Mutating a nanobody against proline iminopeptidase

The target is proline iminopeptidase, or possibly one domain of it: MYEIKQPFHSGYLQVSEIHQIYWEESGNPDGVPVIFLHGGPGAGASPECRGFFNPDVFRIVIIDQRGCGRSHPYACAEDNTTWDLVADIEKVREMLGIGKWLVFGGSWGSTLSLAYAQTHPERVKGLVLRGIFCAGRLKRRG

The starting nanobody, numbered sequentially along the chain: QVQLVESGGGLVQPGRSLRLSCAASGYISSFNVMAWYRQAPGKQRELVASILDEEFINYADSVKGRFTISRDNGKNTVYLQMNSLKPEDTAVYYCNVQFPDYWGQGTQVTVSS

This is the structural model for those sequences.
């Protein structure tokens, strides 16, 4: 785990009439952009999630998914499908001026990462699925 | 499990060049970020260069224009071409891979007359 640094940029993005999602950037602004997609259920991302990434190397983007964590409204299931979340990720990418990025997910975040990569393969440099790595003794890579 | 083995270190005169190699003994995805770090005596380990691919390369300010990082995914190898070497570049150089985080044993580079 790497040192947990404070975000250098953060804010809220209105992604629909009712949903506003929290986003943040930390690490190296000129680094390899990576988005972290948190697992379920509704707690959002914690500061510890920044610690998966070397802050010297990565431009670390974290969002709280619709209805989760710091995003509003909390626990709202309305307009909160996988495909809504995929669209939100694209809005964040465009807002931050990122052409392509690595996508990192664990648990539910792994499922969302796959859905995103299937929908926008041209935007994904690579896919890192932590839940898959934790079960890796039963997986093909070992 | 991946093992990283650095080679190419040595003693050279200022102004000369060295090329470091780091071979991985295991699967390294083209999506793993590979890096070179260095640690001089009594100093903290510092990032020298990192590479994902040709679009995403970073260098420490102290080595920009003199060092070039590259990788050959077919050979599972990352390289550091070090030109115009200075005594300040003297350090143990370590190869690193992100996700999972693997480190090599290091190779000594000494720049002195």
């Amino acid at each position: 785990m790497y040192e947990i640094k404070q975000p250098f940029h953060s804010g809220y993005l209105q992604v629909s009439e009712i949903h506003q999602i929290y986003w943040e950037e930390s690490g190296n602004p000129d680094g390899v952009p990576v988005i972290f997609l948190h697992g379920g259920p509704g707690a959002g991302a914690s500061p510890e999630c920044r610690g998966f990434f070397n802050p010297d190397v990565f431009r670390i983007v974290i969002i709280d998914q619709r209805g989760c964590g710091r995003s509003h409204p909390y626990a709202c299931a309305e307009d909160n499908t996988t495909w809504d979340l995929v669209a939100d990720i694209e809005k964040v990418r465009e807002m931050l001026g990122i052409g392509k990025w690595l996508v990192f997910g664990g648990s539910w975040g792994s499922t969302l990462s796959l859905a995103y990569a299937q929908t926008h393969p041209e935007r994904v440099k690579g896919l890192v699925l932590r839940g898959i790595f934790c079960a890796g003794r039963l997986k093909r890579r070992g | 499990q991946v093992q990283l083995v650095e080679s190419g270190g040595g003693l050279v005169q200022p102004g000369r060049s060295l090329r470091l190699s780091c071979a991985a003994s295991g699967y390294i995805s083209s999506f793993n970020v590979m890096a070179w770090y260095r640690q001089a005596p009594g100093k903290q380990r510092e990032l020298v260069a990192s590479i994902l691919d040709e679009e995403f390369i970073n260098y420490a300010d102290s080595v920009k224009g003199r060092f070039t990082i590259s990788r050959d995914n077919g050979k599972n190898t990352v390289y550091l071409q070090m030109n115009s070497l200075k005594p300040e570049d003297t350090a143990v150089y370590y190869c690193n891979v992100q996700f999972p985080d693997y480190w090599g044993q290091g190779t000594q580079v000494t720049v002195s007359s």

All structures and binding outcomes here are computed predictions, with no experimental measurements behind them.

Trial 1. Is the starting binder improved by D53Y+Q98W? Prediction: It appears not; binding worsens greatly. In CDR2, D53 forms a salt bridge with target K125. In CDR3, Q98 hydrogen-bonds to target Y2 and rests against N54 and F58. The variant cannot be placed reliably on the target, so its contacts are unknown, but the lost charge or the bulk of tryptophan could be responsible. The starting design remains the current lead.

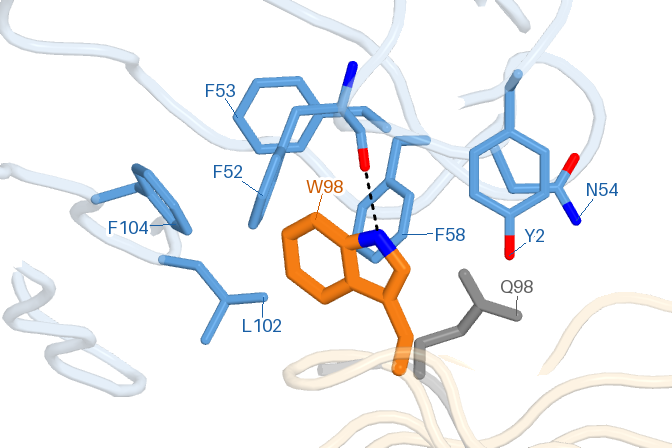
Q98W near target Y2, N54 and F58, with the old side chain in gray, the new one in orange and target residues in blue. Throughout, dashed lines are the polar contacts of just the one model drawn; the text counts only contacts that most of the models share.

Trial 2. Does the F31Y+L52I variant bind more tightly than the current lead? Prediction: No, far less tightly. F31 in CDR1 lies against target K125 and G126, while L52 in CDR2 touches target V32, L102 and K125. An added hydroxyl and a shifted branch are modest changes, yet no convincing complex emerges. The fit here may be sensitive to shape, and the pair is dropped.

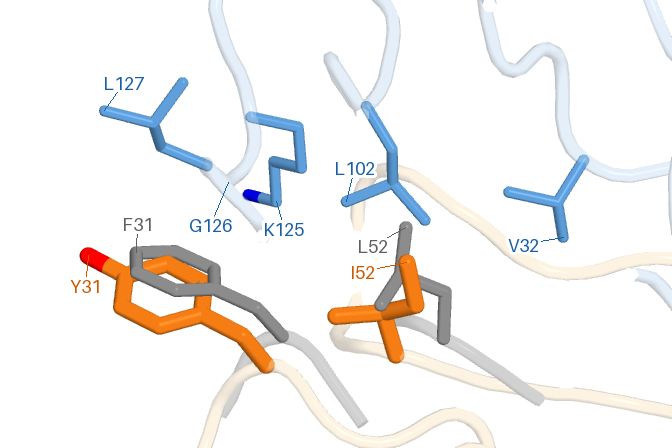
F31Y+L52I beside target V32, L102, K125 and G126.

Trial 3. Is F56V+D101P expected to strengthen or weaken binding? Prediction: To weaken it greatly, so neither mutation is kept. F56 in CDR2 covers target V32, P33 and K125, and D101 in CDR3 hydrogen-bonds to target Y2. Valine has less reach, and proline gives up that bond while constraining the backbone. Either might matter, but the variant's position is too uncertain to tell.

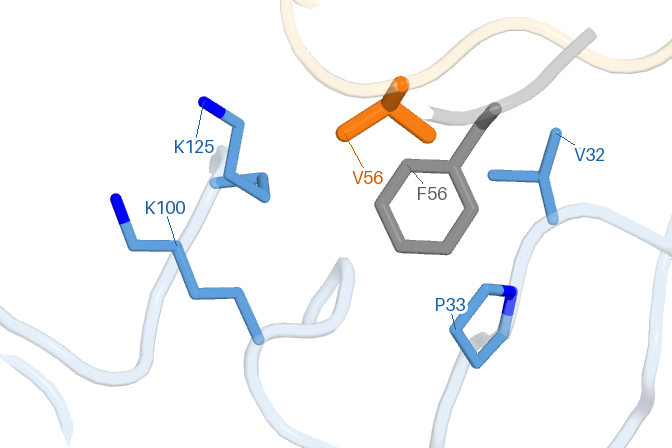
F56V near target V32, P33 and K125.

Trial 4. Does S50M+D53S+D101V render the binder less effective? Prediction: Yes, far less effective, and the current lead stands. The small S50 in CDR2 sits against target V57, where methionine may be crowded. The other mutations remove the acids that pair with target K125 and Y2. No dependable binding arrangement is found to distinguish these possible costs.

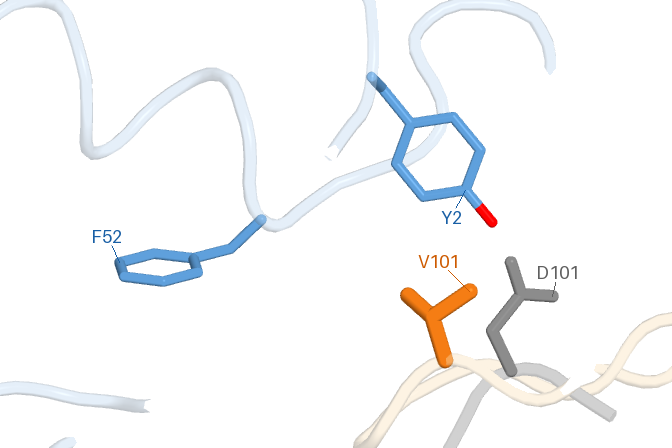
D101V with target Y2 and F52.

Trial 5. Would F31I+L52I be a regrettable order, as far as binding goes? Prediction: Probably; binding gets much worse. Both side chains stay hydrophobic, but the model no longer settles on a placement. Greasiness alone seems insufficient to replace F31 against target K125 and G126 and L52 against V32, L102 and K125. L52I is shared with trial 2, though it is never tested alone. The pair is discarded.

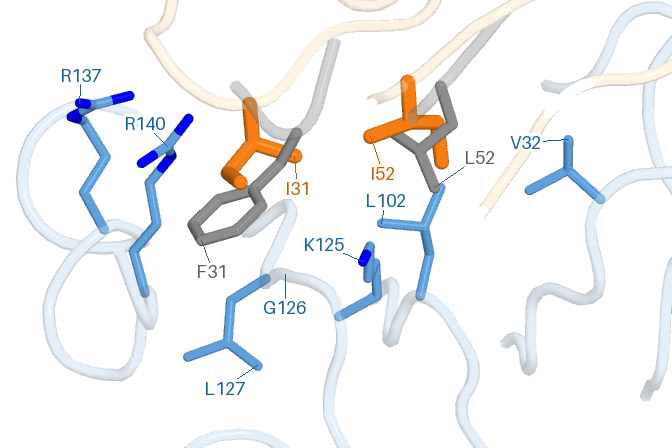
F31I+L52I near target V32, L102, K125 and G126.

Trial 6. Suppose someone swaps in L52R+P100N+D101I. Is that an upgrade for binding? Prediction: No, a steep downgrade, and it is not adopted. Arginine brings a positive charge to where L52 meets the hydrophobic V32 and L102 of the target and its positive K125, a likely mismatch. P100 in CDR3 has no consistent target contact but may shape the loop, and isoleucine cannot make D101's bond to target Y2. The new contacts are unresolved.

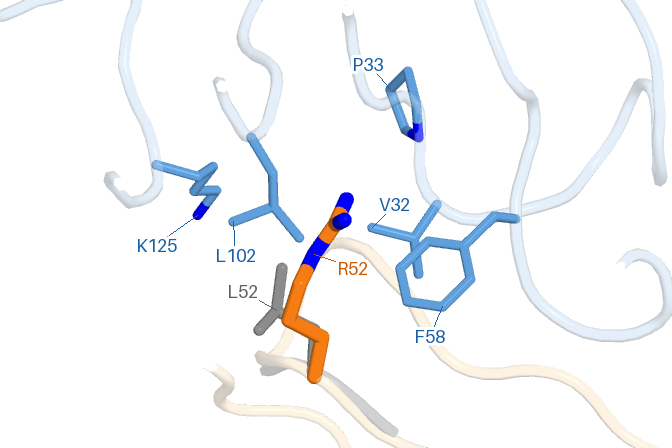
L52R laid onto the earlier design's pose, near target V32, L102 and K125.

Trial 7. Is the binder improved by L52G+F56L+D101T? Prediction: It appears not; binding deteriorates sharply. L52 and F56 both lean on target V32 and K125, so deleting one side chain and shrinking the other plausibly thins the packing there. Threonine also replaces the acid facing target Y2. No trustworthy complex results, and the current lead is retained.

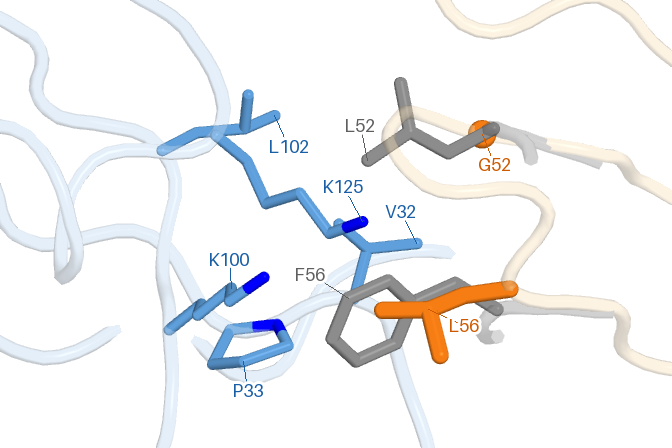
L52G+F56L laid onto the earlier design's pose, with target V32, P33, L102 and K125.

Trial 8. Does the D53S+Q98I variant bind more tightly than the current lead? Prediction: No, much less tightly, so it is set aside. Serine cannot sustain D53's salt bridge to target K125, and isoleucine lacks the polar tip that Q98 offers target Y2. The same two interactions are at stake as in trial 1, and again the binder has no well-defined place on the target.

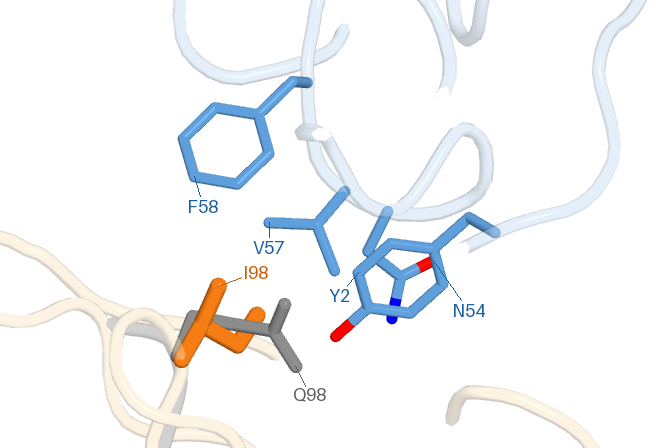
Q98I among target Y2, N54, V57 and F58.

Trial 9. Is L52W+F99V expected to strengthen or weaken binding? Prediction: To weaken it severely. Tryptophan may overfill the space L52 occupies beside target V32, L102 and K125. F99 in CDR3 nestles among target F53, F58 and F104, an aromatic cluster that valine probably cannot fill as well. With no credible model of the complex, neither can be singled out, and neither is kept.

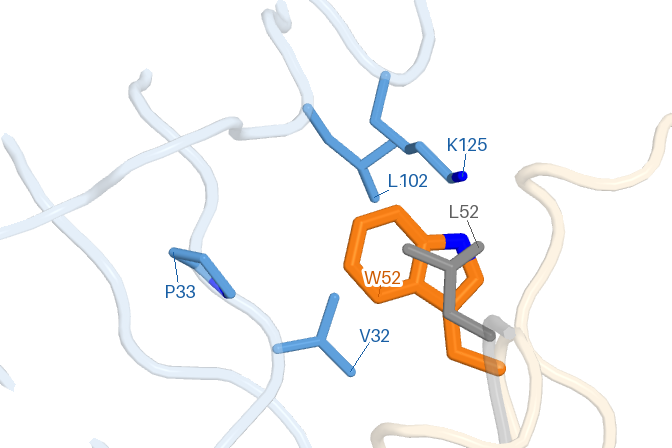
L52W beside target V32, P33, L102 and K125.

Trial 10. Does E55F+P100A render the binder less effective? Prediction: Yes, much less effective. E55 in CDR2 supplies a second salt bridge to target K125, which phenylalanine cannot make. Since P100 has no regular target contact, the lost charge is the more direct explanation, although the variant's binding mode is unresolved. The current lead is unchanged.

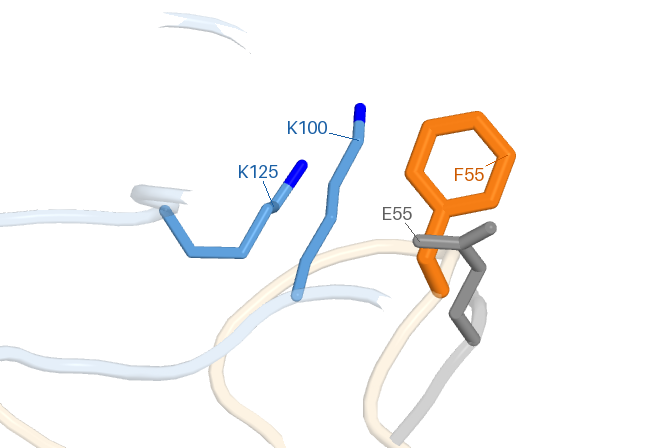
E55F near target K100 and K125.

Trial 11. Would E55L+D101F be a regrettable order? Prediction: Probably; binding falls a long way, and the pair is rejected. Two acids become hydrophobic, giving up E55's salt bridge to target K125 and D101's hydrogen bond to target Y2. No clear placement survives. Together with trial 10, this suggests that position 55 benefits from its charge.

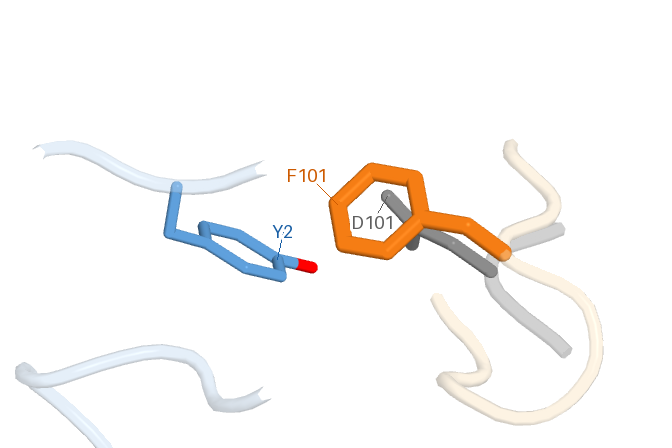
D101F laid onto the earlier design's pose, beside target Y2.

Trial 12. Suppose someone swaps in S50G+D53A. Is that an upgrade for binding? Prediction: No, a major downgrade. Glycine removes the side chain touching target V57, and alanine removes a partner of target K125. The complex is too uncertain to inspect, but every variant lacking D53 fares badly, consistent with a useful salt bridge. The current lead stays.

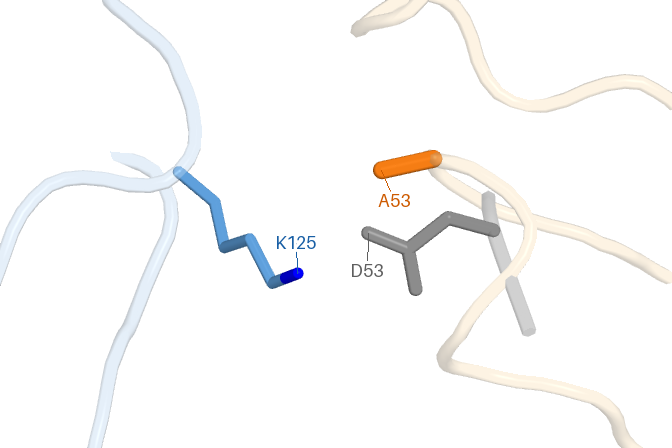
D53A laid onto the earlier design's pose, next to target K125.

Trial 13. Is the binder improved by V33A+Q98L+D101Y? Prediction: It appears not; binding is far worse. Alanine trims V33 in CDR1, which touches target V32, V57 and F58, while the other mutations replace both hydrogen-bond partners of target Y2. Reduced packing and altered polar contacts may each contribute, though no reliable structure shows this. None is carried forward.

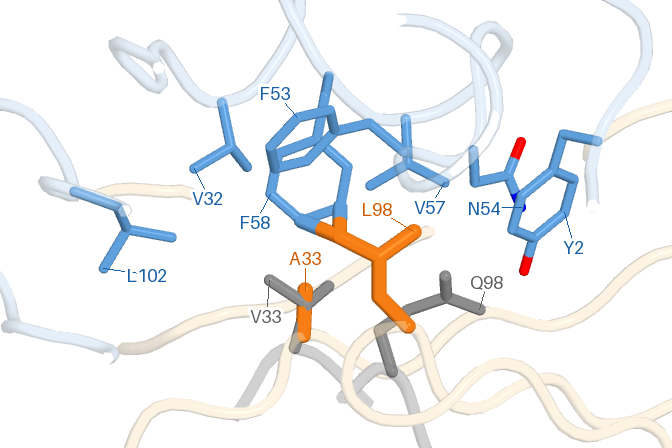
V33A+Q98L near target Y2, V32, N54, V57 and F58.

Trial 14. Does the M34L+Q98H+P100A variant bind more tightly than the current lead? Prediction: Yes, more tightly. Q98's hydrogen bond to target Y2 and contact with N54 give way to H98 packing against target Y2, F53 and F58 and hydrogen-bonding to the backbone of F52. A compact, polar ring may suit this aromatic patch better than the larger tryptophan or nonpolar isoleucine and leucine. Positions 34 (CDR1) and 100 have no steady target contact before or after, but could act indirectly, so histidine cannot take sole credit.

Elsewhere, binder F31 trades target K125 for V128, F56 gains target G31, and N58 in CDR2 gains a hydrogen bond to the backbone of target D56. Binder V33 loses target V57, and D101 loses its bond to target Y2, which therefore seems dispensable. This variant becomes the current lead.

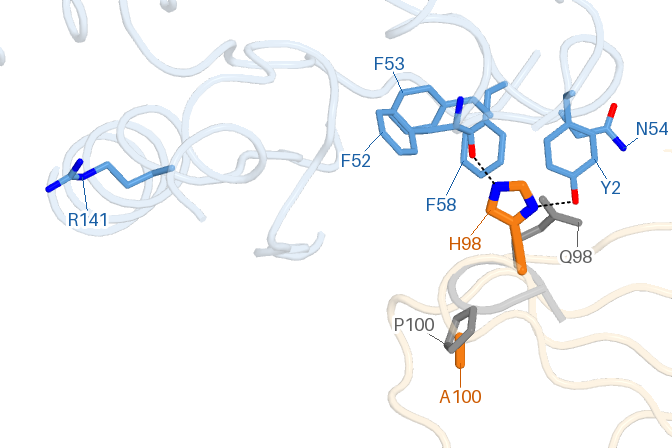
Q98H+P100A with target Y2, F52, F53, N54 and F58.

Trial 15. Is F56Q+N58G+F99E expected to strengthen or weaken binding? Prediction: To weaken it greatly. In the current lead, F99 is surrounded by target F53, F58, L102, F104 and V128, and its backbone hydrogen-bonds to R130. Burying glutamate there is probably costly. Glutamine also replaces the F56 ring lying on target G31, V32, P33 and K125, and glycine removes N58's side chain from beside target D56. The variant has no dependable placement, so the trial 14 design stays.

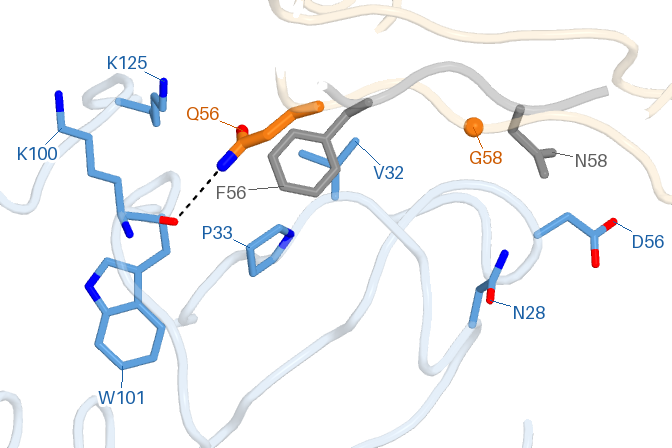
F56Q+N58G near target V32, P33, D56 and K125.

Trial 16. Does F56E+N58V render the binder less effective? Prediction: No, more effective. E56 loses the ring's contact with target G31 but still lies along V32, P33 and K125, and it adds a salt bridge to that lysine. V58 gives up the hydrogen bond to target D56 and touches G31 instead, while binder D53 also packs against K125. The added charge may be what valine, leucine and glutamine lack at position 56, though each comes with different companion mutations. Both changes are kept.

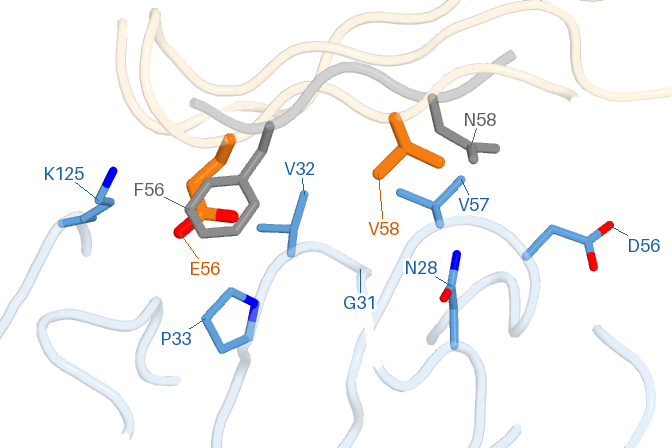
F56E+N58V with target G31, V32, P33, D56 and K125.

The best design overall is the trial 16 variant, carrying M34L+F56E+N58V+Q98H+P100A. It is predicted to bind far better than the start, with moderate confidence in the modelled interface.

Its sequence is: QVQLVESGGGLVQPGRSLRLSCAASGYISSFNVLAWYRQAPGKQRELVASILDEEEIVYADSVKGRFTISRDNGKNTVYLQMNSLKPEDTAVYYCNVHFADYWGQGTQVTVSS

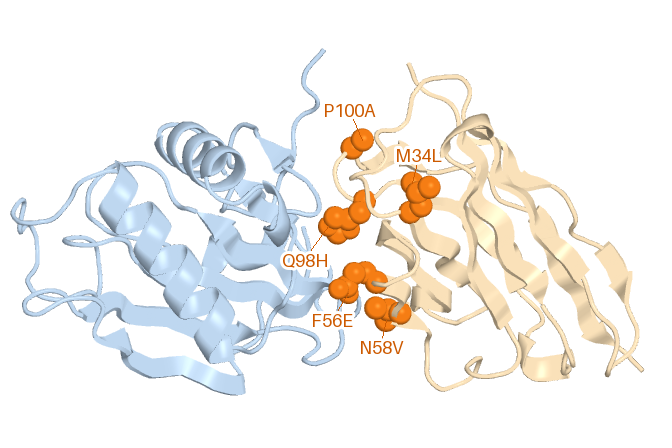
The whole final complex, with the target in pale blue, the binder in pale orange and side chains that differ from the start as orange spheres.

What does this target want from a binder? The predictions favor acidic side chains at binder positions 53, 55 and 56, all pairing with target K125. Alongside them, they favor leucine at 52 against target V32 and L102, phenylalanine at 31 against K125 and G126, and valine at 58 against G31.

In CDR3, they favor phenylalanine at 99 in the hydrophobic patch formed by target F53, F58, L102, F104 and V128, with histidine at 98 against Y2, F53 and F58. Binder V33 adds packing on target F58, and S50 on V57. From the framework, Y37 hydrogen-bonds to target N54 and L47 touches D56 and V57, though neither is varied.

The predictions disfavor removing the acids at 53 or 55, reshaping L52 or F31, shrinking or charging F99, and putting tryptophan or an aliphatic residue at 98. Because every trial combines mutations, these preferences are inferences from groups of changes.